# Side-chain changes in a minibinder against a DUF732 protein

The target is a DUF732 domain-containing protein from Synechococcales.

Target sequence: MRNVLIGLALFGLQTSAVSASSELLKDVKRNPQQAKGMCSDFKTFNENGESAYSKQSIDSIAKSRNLNHDDAEILVTYVVGMHCPNVR

Starting binder sequence: MSLEEKLKAIKIFEKKGLEAIEKAKSHKEFVDMLIDIVNSLDIPDELKAEIKHFLNTKKESEPPPDLKRKGKKIITVVIAMIMMN

All structures and binding outcomes here are computed predictions, not laboratory measurements.

## E50I

What happens when isoleucine replaces glutamate 50 in the binder's third helix?

Result: Predicted binding is essentially unchanged. E50 forms a salt bridge with target K29 and rests against target M82, whereas I50 only grazes M82. The salt bridge therefore seems dispensable. The starting design remains the parent sequence, the best so far and the basis for the next variant.

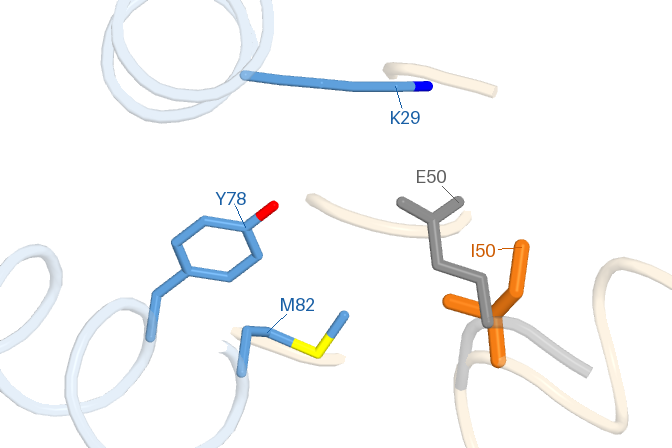
E50I beside target K29, Y78 and M82, with the old side chain gray, the new one orange and target residues blue. Each close-up shows one of several predicted models, with close polar atoms joined by dashes; some don't hold up in repeat predictions, and the text doesn't count them.

## T57G

How does the binder fare with glycine in place of threonine 57, also in helix 3?

Result: Predicted affinity increases greatly, and T57G enters the parent sequence. T57 lies against target G81 and P85 and hydrogen-bonds to the G81 backbone, while glycine hardly reaches either residue.

Elsewhere, binder F54 now meets target Y78, binder K58 meets target G81, and binder S61 hydrogen-bonds to the backbone of target P85. Binder E50 and M84 lose contact with target M82 and Y78, respectively. Glycine usually destabilizes a helix, but removing the branched side chain may let this one settle more snugly against the target.

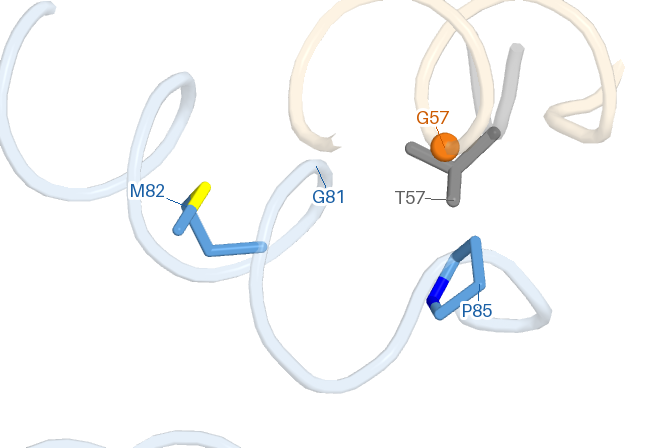
T57G with target G81, M82 and P85.

## K70H

What does exchanging lysine 70 for histidine do in binder helix 4?

Result: This variant is predicted to bind better, so the parent sequence now carries T57G and K70H. The lysine's salt bridge to target E73 gives way to histidine contacts with target Y53 and T77. Binder K58, S61 and P64 also gain packing against target T77, P85 and Y53, respectively. A compact ring plausibly suits this tyrosine-bearing patch better than a flexible, charged chain.

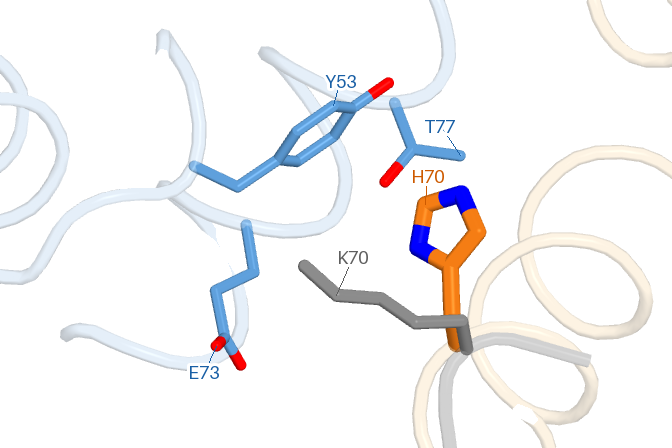
K70H with target Y53, E73 and T77.

## F54S

What follows when phenylalanine 54 in binder helix 3 becomes serine?

Result: Predicted binding is sharply reduced. The phenyl ring spans target T77, Y78, G81 and M82, but serine reaches only M82, and binder S61 stops packing against target P85. A small polar group probably leaves this largely nonpolar surface poorly covered. F54 stays.

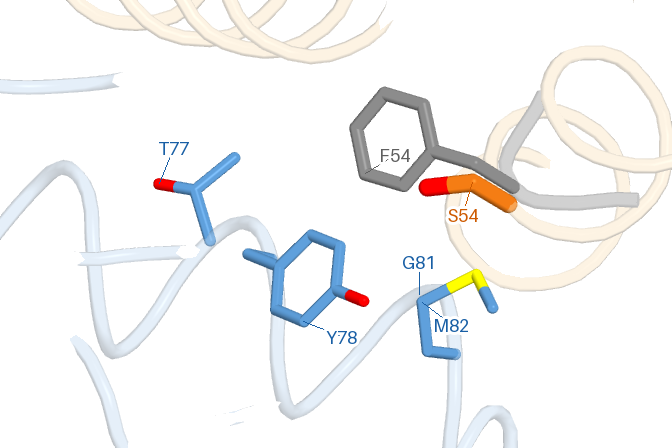
F54S with target T77, Y78, G81 and M82.

## H53R

Does it matter whether position 53 in binder helix 3 holds histidine or arginine?

Result: Predicted affinity stays about level, and H53 is retained. Both residues lie against target M82 and hydrogen-bond to its backbone, so arginine appears to do the same job.

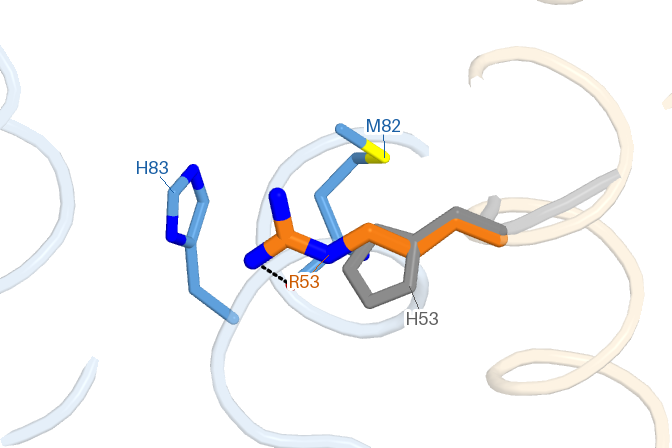
H53R with target M82 and H83.

## E62I

How does isoleucine compare with glutamate 62, in the binder loop between helices 3 and 4?

Result: The variant is predicted to bind about as well as the parent sequence, which keeps E62. Glutamate only skims target Y53 and R88. Isoleucine makes fuller contact with R88, with no evident benefit.

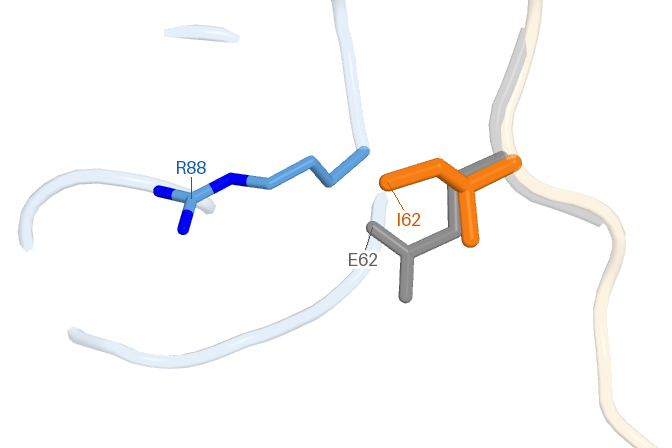
E62I beside target R88.

## L7I

What is the effect of turning leucine 7 into isoleucine in binder helix 1?

Result: Predicted binding is unchanged, and L7 remains. Neither isomer keeps a lasting contact with the target, which fits a neutral outcome.

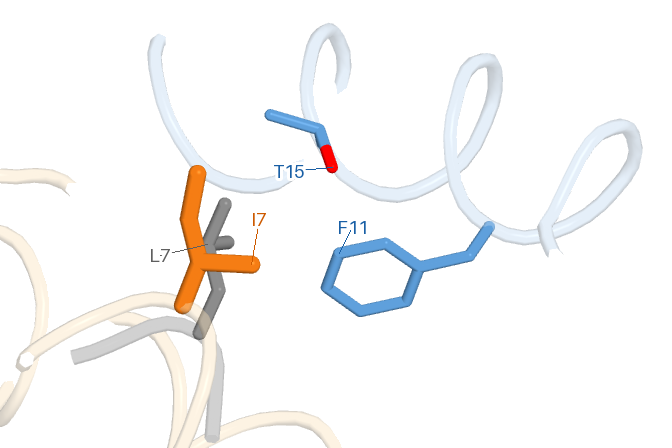
L7I with target F11 and T15.

## M83Q

What if glutamine takes the place of methionine 83 in binder helix 4?

Result: There is no clear shift in predicted affinity, and the change is not carried forward. Both side chains sit against target V18 and S22, suggesting that a polar chain of similar length can serve here.

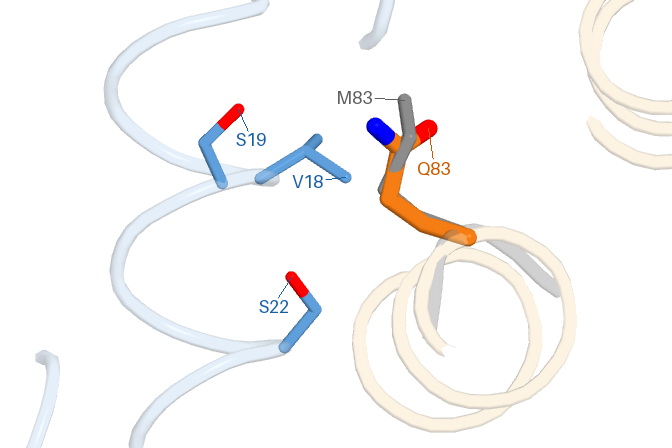
M83Q with target V18, S19 and S22.

## S61Q

How does the binder respond when loop serine 61 becomes glutamine?

Result: The variant is expected to be a weaker binder, so S61 stays. Serine nestles against target P85 and hydrogen-bonds to its backbone. Glutamine instead contacts target Y53 and V80, with hydrogen bonds to Y53 and the backbone of target V87.

Binder E14 also gains contact with target L13, while binder H70 loses target T77. The new interactions apparently fail to make up for those given up.

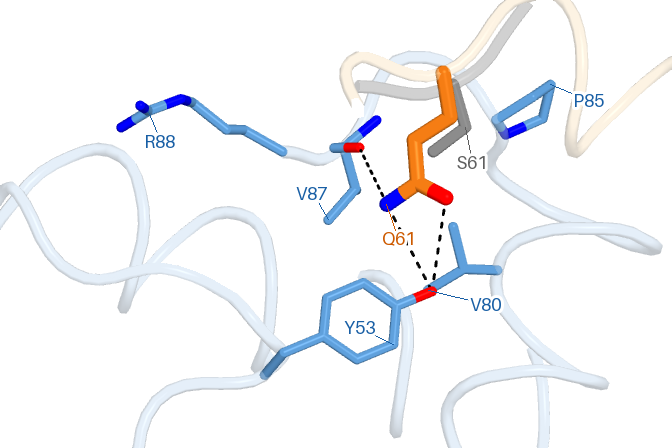
S61Q with target Y53, V80, P85, V87 and R88.

## E62N

What does asparagine do in place of the binder's loop glutamate 62?

Result: Predicted binding is much the same, and E62 is kept. Either residue only brushes target Y53 and R88. Together with E62I, this suggests that the negative charge here matters little.

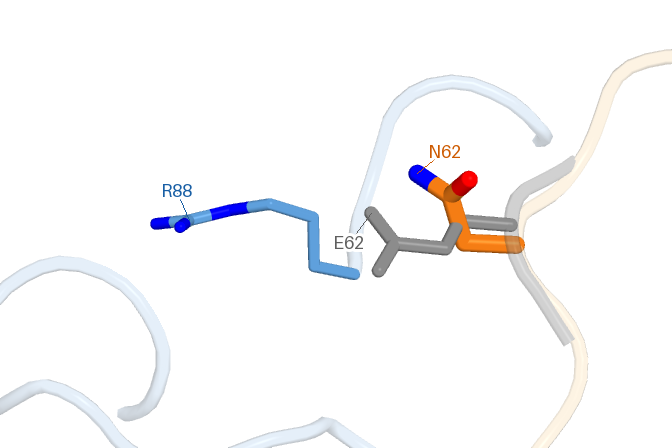
E62N beside target R88.

## I74F

What comes of replacing isoleucine 74 with phenylalanine in binder helix 4?

Result: The change is predicted to diminish binding greatly and is set aside. Isoleucine scarcely reaches target T77, while phenylalanine presses against it. Meanwhile binder K58 and H70 lose their contacts with T77, and H70 also loses target Y53. The larger ring may crowd its neighbours away from the target.

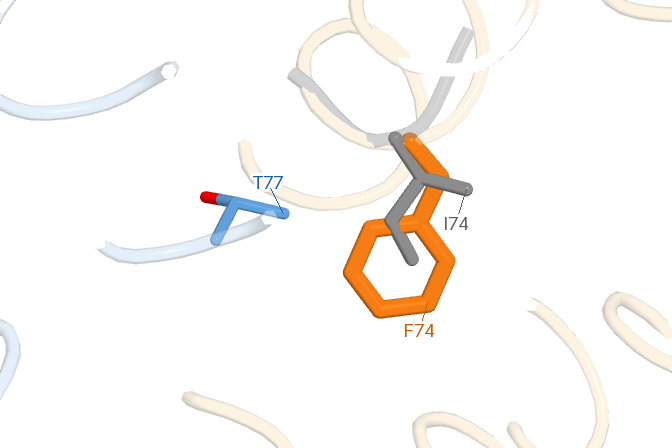
I74F beside target T77.

## P64I

How does a change from proline to isoleucine at binder loop position 64 play out?

Result: Predicted affinity decreases, and P64 remains. Both residues lean on target Y53, so the contacts do not explain the difference. One possibility is that proline's restricted backbone holds the loop in a useful shape.

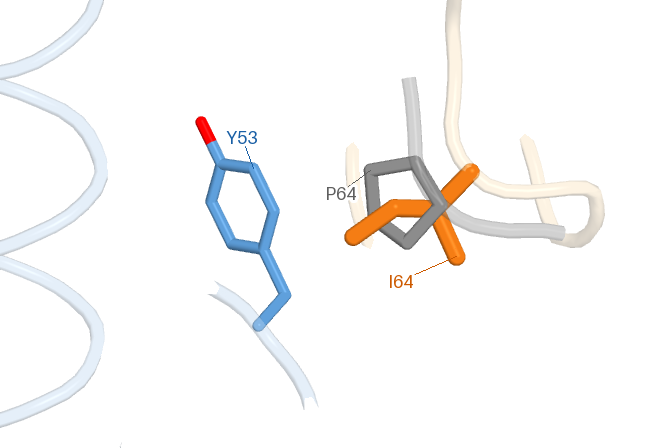
P64I beside target Y53.

## R69K

How does lysine compare with arginine 69 in binder helix 4?

Result: The two are expected to bind about equally, and the parent sequence keeps R69. Each forms a salt bridge with target E73, so either positive group seems adequate.

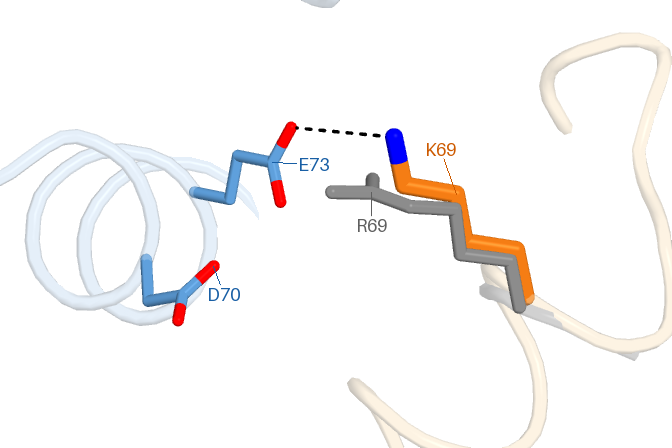
R69K with target D70 and E73.

## S61D

What happens with aspartate in place of the binder's loop serine 61?

Result: This variant is predicted to bind far worse and is dropped. Like glutamine, aspartate touches and hydrogen-bonds to target Y53 while giving up serine's interactions with target P85. That shared loss may underlie both outcomes. Aspartate's charge could add a further cost, because partly burying a carboxylate strips away its water.

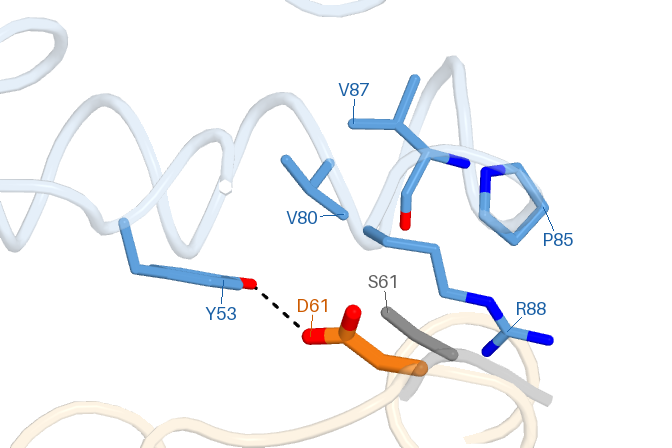
S61D with target Y53, V80, P85, V87 and R88.

## H53Y

What if histidine 53 in binder helix 3 becomes tyrosine?

Result: Predicted binding holds roughly steady, and H53 stays. The new tyrosine keeps the contact with target M82 but lacks the hydrogen bond to its backbone. Since histidine, arginine and tyrosine fare alike, that bond seems to contribute little.

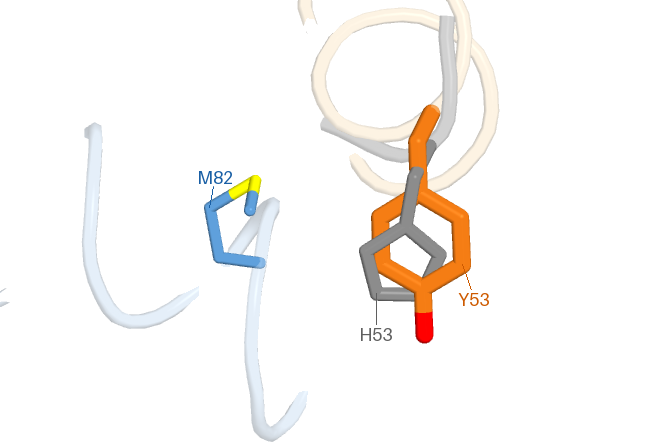
H53Y beside target M82.

## F54N

How does asparagine fare in place of phenylalanine 54 in binder helix 3?

Result: Predicted affinity decreases steeply, so F54 is kept. The variant cannot be placed reliably on the target, leaving its contacts unknown. As with serine, the likely cause is the loss of a broad nonpolar ring over target T77, Y78, G81 and M82.

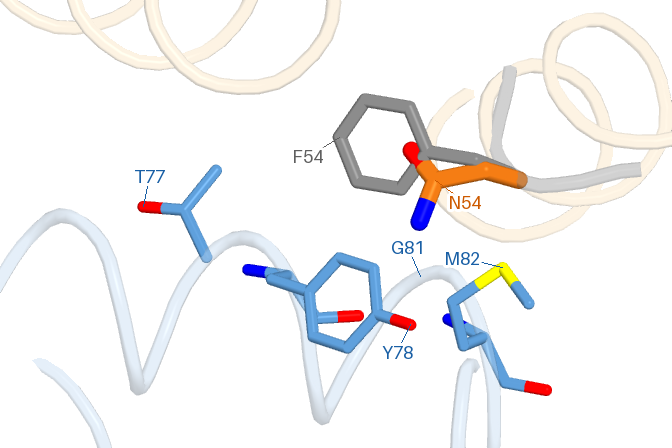
F54N overlaid on the pose of the parent sequence, with target T77, Y78, G81 and M82.

## V77F

What is the effect of swapping valine 77 for phenylalanine in binder helix 4?

Result: A much weaker binder is expected, and the valine stays. It fits against target I74, T77 and Y78, where a phenyl ring may simply be too large. This is tentative, because the variant's position on the target is uncertain.

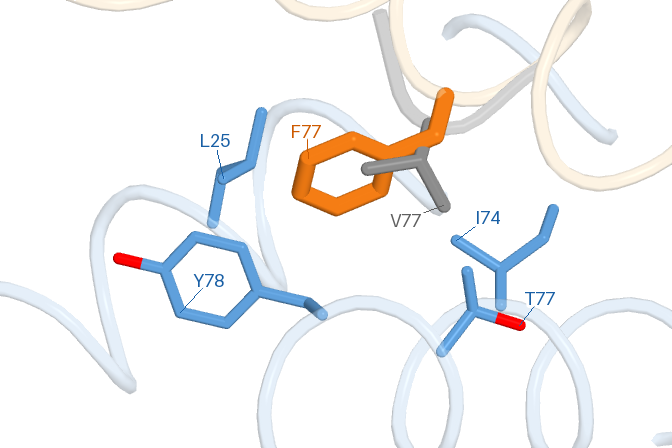
V77F with target L25, I74, T77 and Y78.

## E60K

What does a charge reversal from glutamate to lysine do at position 60, at the end of binder helix 3?

Result: Predicted binding is about the same, so E60 remains. Lysine turns a glancing contact with target P85 into a fuller one, but neither charge appears to be preferred.

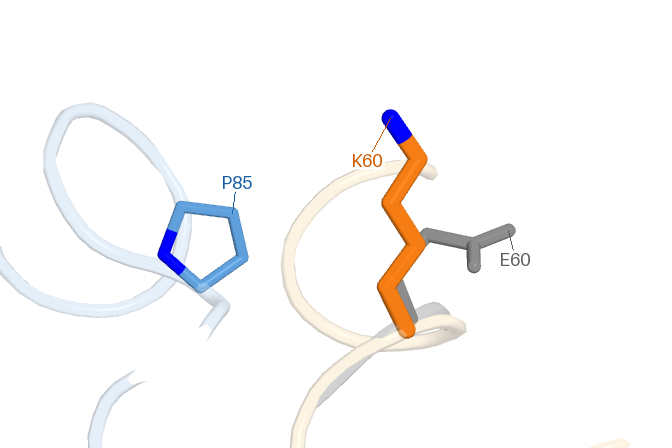
E60K beside target P85.

## The final design and what the target wants

The best design carries T57G and K70H. It is predicted to bind far better than the starting sequence, and its interface is modelled with confidence.

Final binder sequence: MSLEEKLKAIKIFEKKGLEAIEKAKSHKEFVDMLIDIVNSLDIPDELKAEIKHFLNGKKESEPPPDLKRHGKKIITVVIAMIMMN

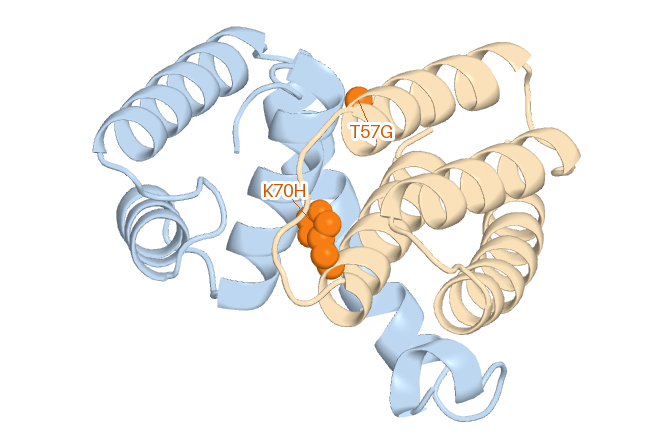
The whole final complex, with the target pale blue, the binder pale orange and side chains that differ from the start as orange spheres.

The predictions favor a closely fitted nonpolar core, with binder F54 and V77 covering the target helix from I74 to M82. Around it, they favor glycine at binder position 57, facing target G81, and histidine at 70, against target Y53 and T77. In the binder loop, they prefer serine at 61, bonded to the backbone of target P85, and proline at 64, beside target Y53.

Binder positions 7, 50, 53, 60, 62, 69 and 83 tolerate the changes tried, although 69 is tested only with another positive residue. Other modelled contacts are not probed directly, including the salt bridges from binder K73 to target D70 and E73 and the packing of binder M84 against target S22, L25 and K26.

The predictions argue against small polar residues at binder position 54, a bulky ring at 74 or 77, glutamine or aspartate at 61, and isoleucine at 64. An added contact does not by itself improve predicted binding, so each change is best judged together with what its neighbours gain or lose.